Fitting an antibody to a charged site on a bacterial acetyltransferase

A surface that mixes hydrophobic side chains with lysines and arginines poses a chemical problem. A binder has to cover the oily parts without stranding charges away from water or a partner. The target here, a predicted acetyltransferase from Clostridiaceae, presented such a surface to a series of antibody Fv variants.

Target sequence: MLRLLKPDETMMEEILRYNDAWKERGLNLVPHAAKLGSLSFGDWLKNTRDLETVAEEPFVTQEVWFLFSGDTIVGACTLRHSLNAYLLAVGGQIGYGVHPEERKNGYATYMLEKTLRYAKLKGLKKILVTCTVGNTASEKTIEKCGGIFENIMEDGENRVARYWFHLQ

Starting Fv: VH: QITLKESGPTLVKPTQTLTLTCTFSGFPFDGPFIQMSWIRQPPGKALEWLASIFADGSENNNPSLKSRLTVTKDTSKNQVVLTMTNMDPVDTATYYCARLNLVGKDDGGFHVWGQGTLVTVSS VL: DIQMTQSPSSLSTSVGDRVTITCRASQGISNILAWYQQKPGKAPKLLIYAASKLNSGVASRFSGSGSGTDFTFTISSLQPEDVATYFCQQEYDFPFTFGQGTKLEIK

Predicted complex (target, then binder):
Amino acid sequence: MLRLLKPDETMMEEILRYNDAWKERGLNLVPHAAKLGSLSFGDWLKNTRDLETVAEEPFVTQEVWFLFSGDTIVGACTLRHSLNAYLLAVGGQIGYGVHPEERKNGYATYMLEKTLRYAKLKGLKKILVTCTVGNTASEKTIEKCGGIFENIMEDGENRVARYWFHLQ
Amino acid sequence: QITLKESGPTLVKPTQTLTLTCTFSGFPFDGPFIQMSWIRQPPGKALEWLASIFADGSENNNPSLKSRLTVTKDTSKNQVVLTMTNMDPVDTATYYCARLNLVGKDDGGFHVWGQGTLVTVSS
Amino acid sequence: DIQMTQSPSSLSTSVGDRVTITCRASQGISNILAWYQQKPGKAPKLLIYAASKLNSGVASRFSGSGSGTDFTFTISSLQPEDVATYFCQQEYDFPFTFGQGTKLEIK
């Protein structure tokens, strides 16, 4: 039933619909990598594919996947392959978000578990994941998947809880 | 329909290098969670995983055989190639190609196997 | 390496009997375990994945359970065509490892 798929040309309508679902609700799409913003789908897709293997500083290479339930996108997630200074402090390596009307169906846990599994088999030894302090749903998801709390950092006016996953 | 087929020599001499090819069809090998694997089974013994390769070319090798194994892919030919150096009679086994999907449709387990090819190592 | 230990190594029983095979991992593997059936001269056939999920086209008499280190495979009512070797496999971490197998026979 559930599938994590990297974006391709056949998914244009569903990815646009997913973006619109967040925008229509006045929400900023998480993860940012799944957001088209002002880009056309074609330009976004090309940029997304290019970033899988080549990144110019300060960026790092990353992958993006969409979670499908049947033919409908219910979430999205990213894996960044390394940590720069910002990511190490507050950004983290795995980002995920669930469709605003599909929350509390276990999709966040599914995406985090599968992405950690993939990262482990790709040879990453540990993964940093962060969430805004007070985001109880995200904190519970991270802890359920085995994240170990390290500390809290300031990110502008927000406070960010930092968790490590030890994959080896 | 997804199919995998092993090909290569069925008899090699000790110290020689074995090269086996897995030719696949029925799926694009470009998904991030698909692994192609080589698994062998000595006659009457347990299966032993040898190596896996992701679509991006990254590989994982069994540490006990690490210095002897190389896995490569040729996406244009729909092939994954195992190279195993310094063959010994204890390496006599049936060698299988198998496909693992970590996530997505049919996530978990080797759902698809080739028929296997027996490789005998003897002088 | 994660060692997979199966029990029993062989089993002989009657058509219609319930068959139980266990698999123990040397460390926690969550539910990331598969069960295979292999008949002589054939490639393994996946029966169960993710410890308990039945593979498409597999008869409902086959089932699996467990998590962590202890896993169980069950045939609810043995049929003549179930004569084979059965083995578990973890895909939690490299190297992927297999149990030594359980040879199942009738009578």

All structures and outcomes below came from computer predictions of the interface, and none was measured. Each step altered the template, meaning the best design so far. Antibody residues carry a VH or VL label, unlabelled residues belong to the target, and numbering is sequential along each chain.

The first step combined VH F33L and VH L102M. The phenylalanine had rested on L4, W65 and Y118, and the leucine on L121. Predicted binding was weaker. The variant could not be placed reliably, so the cost could not be traced to particular contacts.

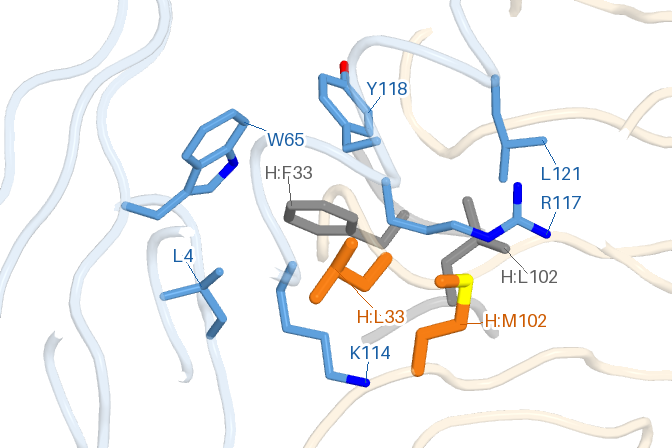
VH F33L and VH L102M near L4, W65, Y118 and L121, with old side chains gray, new ones orange and target residues blue. Each close-up shows one of several predicted models, with close polar atoms joined by dashes; a bond that most other predictions lack is treated as absent in the text.

Next came VH F54G with VL F94M. The VH ring had covered Y118, L121 and K122, while the VL ring met L121. This pair underperformed in silico and gave no dependable pose. Removing two rings probably left the hydrophobic patch poorly covered.

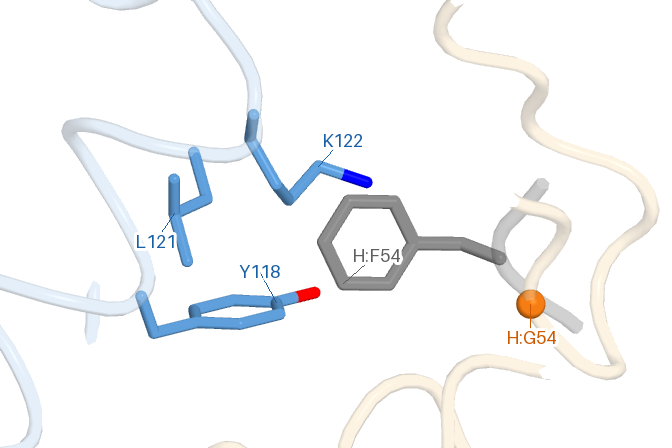
VH F54G beside Y118, L121 and K122.

Step three paired VH V103D with VL I32Y. The valine had touched L4 and K114, and the isoleucine R117. Predicted binding was much stronger, and this variant became the template. The aspartate formed a salt bridge with R3 and a hydrogen bond to the L4 backbone while still touching K114, and the tyrosine lay against R117. An acid plausibly suited these basic surroundings better than valine, and a flat ring can cradle arginine, but neither change was tested alone.

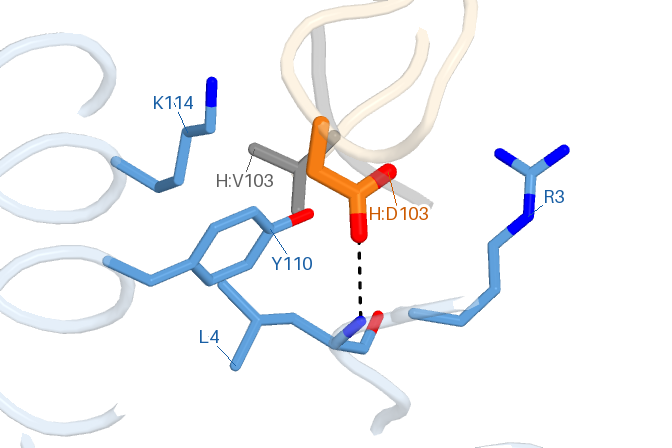
VH V103D among R3, L4, Y110 and K114.

VH N60K and VH K105D replaced residues that had only grazed L121 and M1, respectively. The pair came out ahead in the prediction and was carried forward. The new lysine lay along K122 and hydrogen-bonded to its backbone, the new aspartate stayed at the fringe of M1, and VH D103 gained packing against R3. The added contacts may have helped, as may the charge reversal near a basic surface.

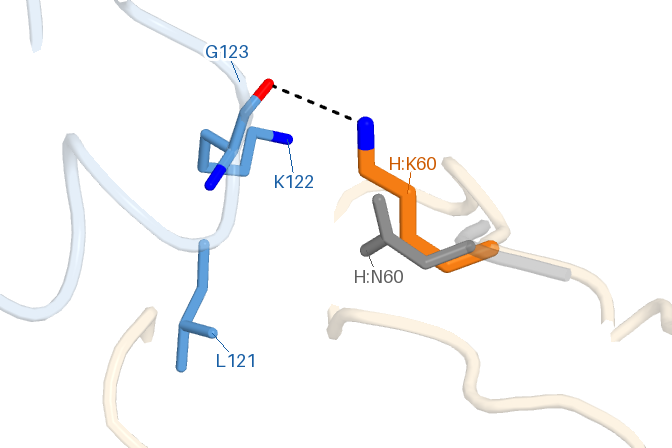
VH N60K near L121, K122 and G123.

Step five introduced VH F54M and VL Y32M, replacing the ring over Y118, L121 and K122 and the ring against R117. It fell far behind in the prediction, with no trustworthy pose. Methionine is hydrophobic, but its flexible chain may have been a poor substitute for a broad aromatic face at either site.

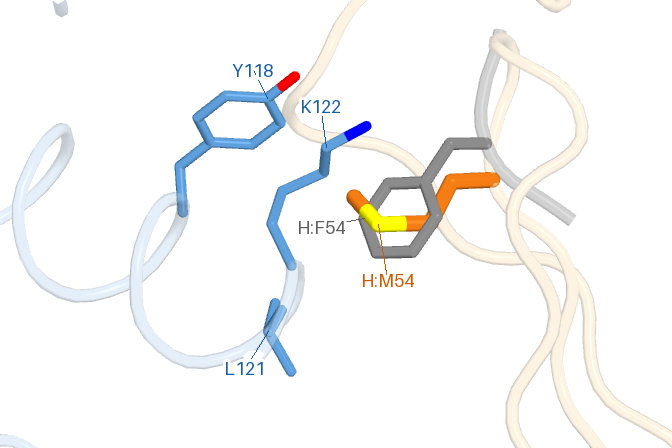
VH F54M facing Y118, L121 and K122.

VH F33T and VL F94T followed. In this template, VH F33 touched L4, W65, K114 and Y118, and VL F94 touched L121. Predicted binding was much weaker, and the arrangement of the complex was uncertain. Small, polar threonines probably could not fill the space the rings had occupied.

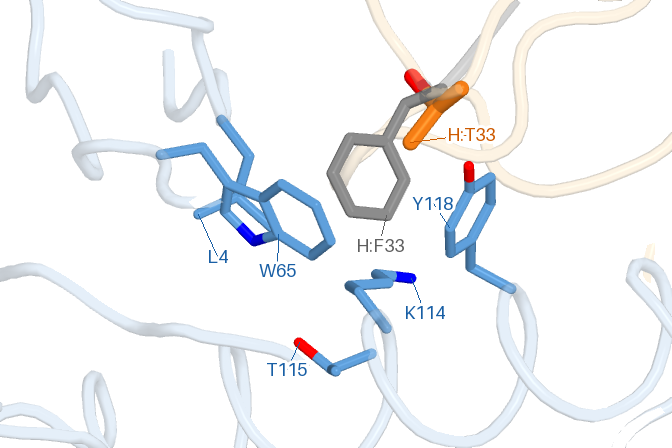
VH F33T, laid onto the template's pose, near L4, W65, K114 and Y118.

Step seven, VL Q27L, altered a glutamine with no lasting target contact. Predicted binding was essentially unchanged, so the template stayed. The leucine did not engage the target either, which likely explained the indifference.

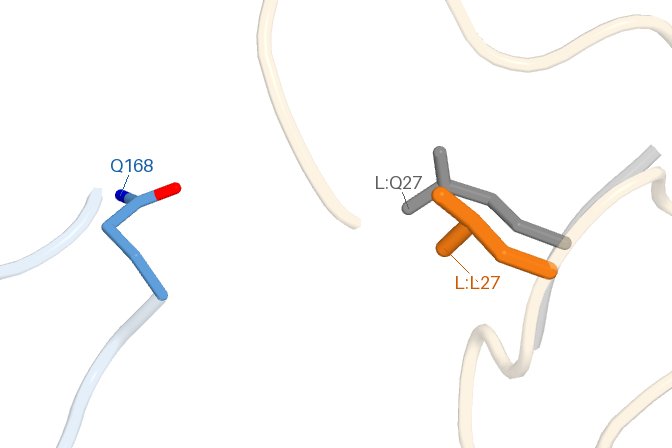
VL Q27L shown with Q168.

VH F54N, on its own, put a small amide in place of the ring over Y118, L121 and K122. It underperformed by a wide margin in silico. The asparagine merely brushed Y118. VH S58 lost its hydrogen bond to K122, VH K60 lost its packing there, and VH D56 sat near the similarly charged E63. Although VH P32 gained contact with K6, the result suggested that the ring both covered the patch and held its polar neighbours in place.

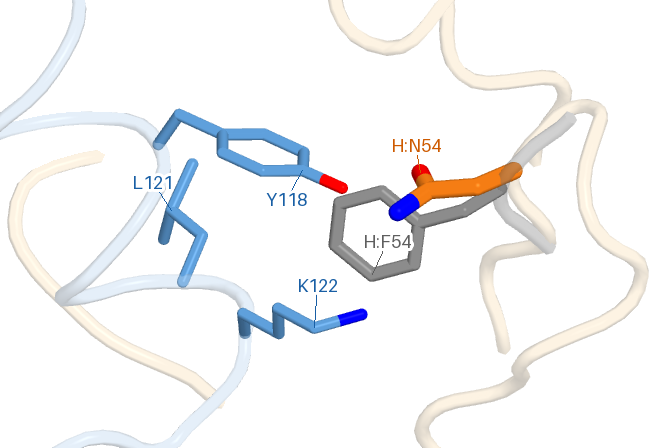
VH F54N next to Y118, L121 and K122.

Step nine joined VL E91D with VL Y92W. Both old residues had hydrogen-bonded to R117 through their backbones, and the tyrosine also leaned on K120. The variant came out about level in the prediction and was not kept. The aspartate added a salt bridge to R117, while the tryptophan retained the K120 contact but lost the backbone bond. VH L102 gained packing against Y118, as did VH D107 against K114 and R117. These extra contacts did not explain the flat result.

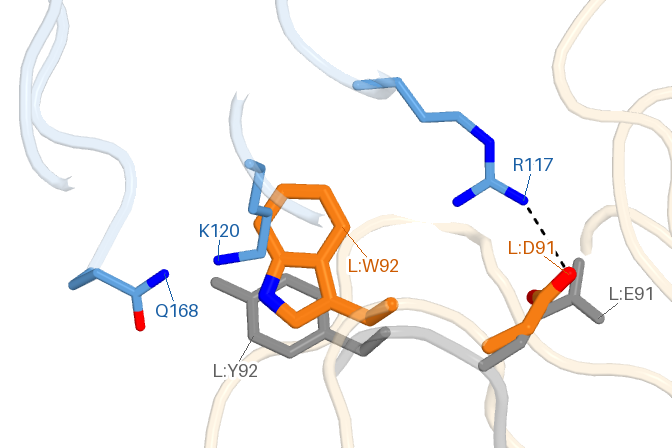
VL E91D and VL Y92W near R117, K120 and Q168.

VH D105W and VH D106E changed adjacent aspartates, the first skimming M1 and the second forming a salt bridge with R3. Predicted binding was far weaker, and no reliable pose emerged. The bulky tryptophan, the lost charge or the longer acid could each have disturbed this loop's fit.

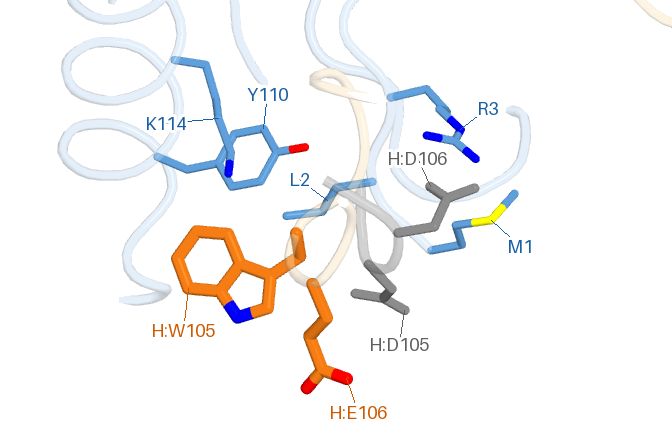
VH D105W and VH D106E, laid onto the template's pose, near M1, L2 and R3.

Step eleven was VH G31D, at a glycine that had made no consistent contact. It outperformed the template in silico and replaced it. The aspartate formed a salt bridge with R3. VH L102 gained contact with Y118, and VH D103 traded its K114 contact for packing against L4 and a hydrogen bond to Y110. A close approach between two acids, VH D30 and the target's D8, also disappeared. The new charge pair was the likeliest cause, perhaps aided by these adjustments.

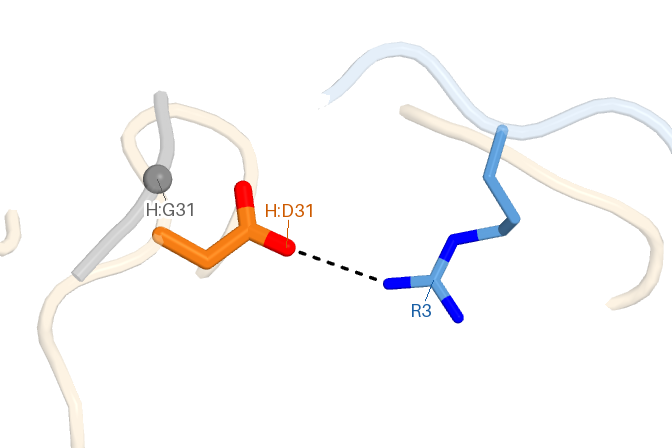
VH G31D beside R3.

VH Q35I was then combined with VL Y92W. The glutamine had scarcely reached L121, while the tyrosine met K120 and bonded to R117 through its backbone. The prediction hardly moved, and the template was retained. Both replacements reproduced the old contacts, suggesting some freedom at these positions.

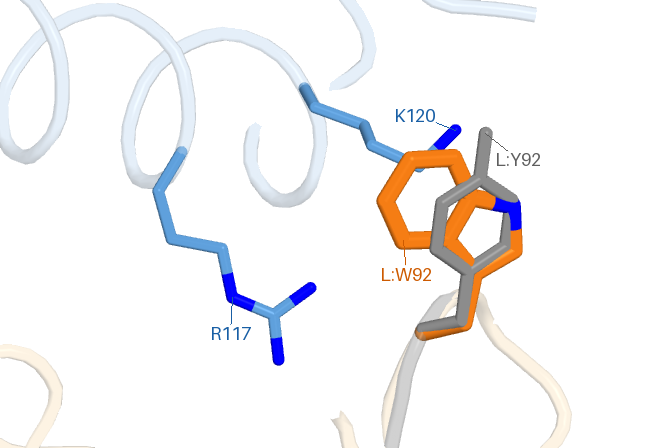
VL Y92W near R117 and K120.

Step thirteen, VH F54E, exchanged the ring against Y118, L121 and K122 for an acid. It came out behind in the prediction. Glutamate formed a salt bridge with K122, but the ring's packing vanished and VH L102 lost touch with Y118. The charge pair seemed to repay only part of that loss, consistent with a milder setback than asparagine had caused.

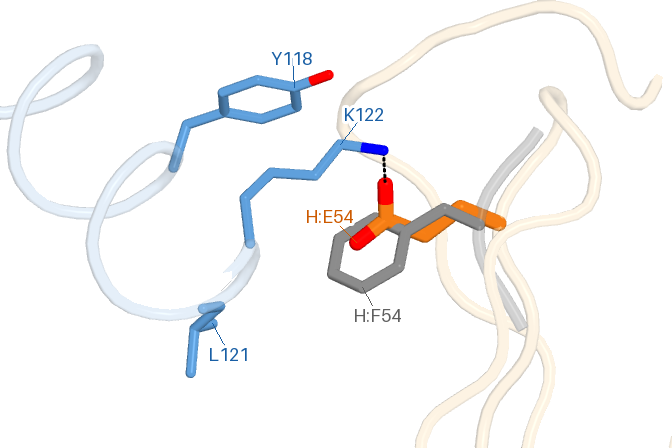
VH F54E alongside Y118, L121 and K122.

VH D56T replaced an aspartate that had formed a salt bridge with K122. Weaker predicted binding followed. Threonine still hydrogen-bonded to that lysine, but VH S58 no longer did. A neutral hydroxyl apparently held K122 less well than a carboxylate.

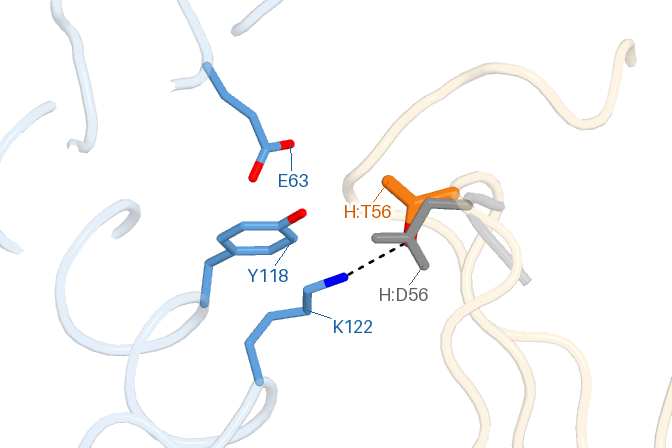
VH D56T near E63, Y118 and K122.

Step fifteen made VH F54W and VH L102Y. Both old side chains had contacted Y118 and L121, and the phenylalanine also K122. The variant underperformed heavily in silico. Both new rings reached L121 but neither kept Y118, although the tyrosine added hydrogen bonds to R117 and, through its backbone, K114. VH K60 lost its bond to the K122 backbone, VH D103 lost its L4 packing, and VH D30 and VH D56 approached the acids D8 and E63. The larger rings may have wedged the interface out of alignment.

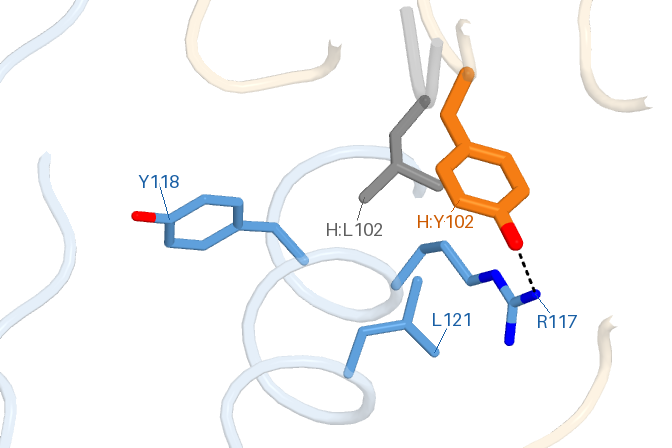
VH L102Y among R117, Y118 and L121.

VH Q35I returned alongside VH D103N. The glutamine had lain at the edge of L121, while the aspartate packed against R3 and L4 and hydrogen-bonded to Y110 and the L4 backbone. Predicted binding stayed about the same, and neither change was adopted. The isoleucine remained peripheral, the asparagine kept all but the Y110 bond, and VH L102 lost its Y118 contact. In this template, shape and backbone bonding may have mattered more than charge at VH 103.

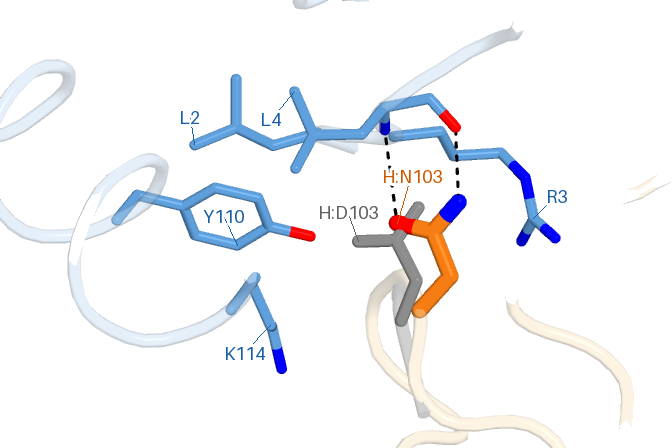
VH D103N near R3, L4 and Y110.

Step seventeen, VL F94Y, added a hydroxyl to a ring resting on L121. It roughly tied with the template in silico and was not carried forward. Tyrosine made the same contact, so the shared ring was probably what counted.

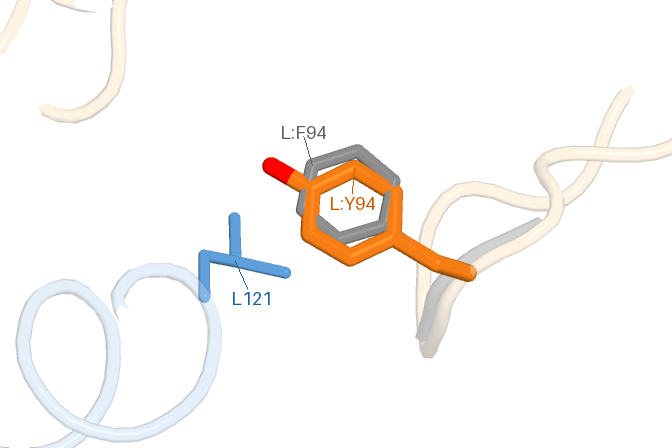
VL F94Y beside L121.

The best design of the series was therefore the template from step eleven, carrying VH G31D, VH N60K, VH V103D, VH K105D and VL I32Y. Its predicted binding was much stronger than the start's, and its interface was modelled with confidence.

Final Fv: VH: QITLKESGPTLVKPTQTLTLTCTFSGFPFDDPFIQMSWIRQPPGKALEWLASIFADGSEKNNPSLKSRLTVTKDTSKNQVVLTMTNMDPVDTATYYCARLNLDGDDDGGFHVWGQGTLVTVSS VL: DIQMTQSPSSLSTSVGDRVTITCRASQGISNYLAWYQQKPGKAPKLLIYAASKLNSGVASRFSGSGSGTDFTFTISSLQPEDVATYFCQQEYDFPFTFGQGTKLEIK

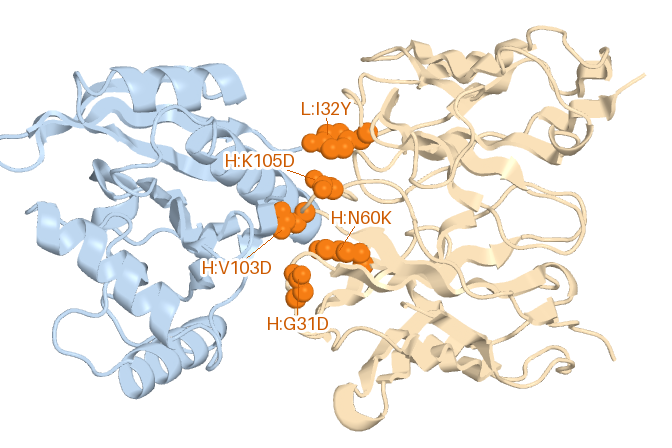
The final complex, with the target pale blue, the Fv pale orange and side chains that differ from the start as orange spheres.

For this target, the predictions favored a hydrophobic centre over L4, W65, Y118 and L121, supplied by VH P32, VH F33, VH F54, VH L102, VL F94 and VL F96. Phenylalanine at VH 54 had the clearest support, since every variant lacking it fell behind, including the single changes. VL 94 accepted tyrosine, while the evidence for VH F33 and VH L102 came only from paired changes.

Around that centre, they favored partners for the basic residues: acids at VH 31 for R3 and VH 56 for K122, alongside the untested pairs of VH D107 with K114 and VL D93 with K120. The leading designs also had aspartate or asparagine at VH 103 for the L4 backbone, lysine at VH 60 for the K122 backbone, and tyrosine at VL 32 against R117. The predictions argued against removing the central rings, enlarging VH 54 and VH 102 together, combining bulkier residues at VH 105 and VH 106, or neutralizing VH 56. A new salt bridge paid off where a glycine had touched nothing, but it did not make up for losing central aromatic packing.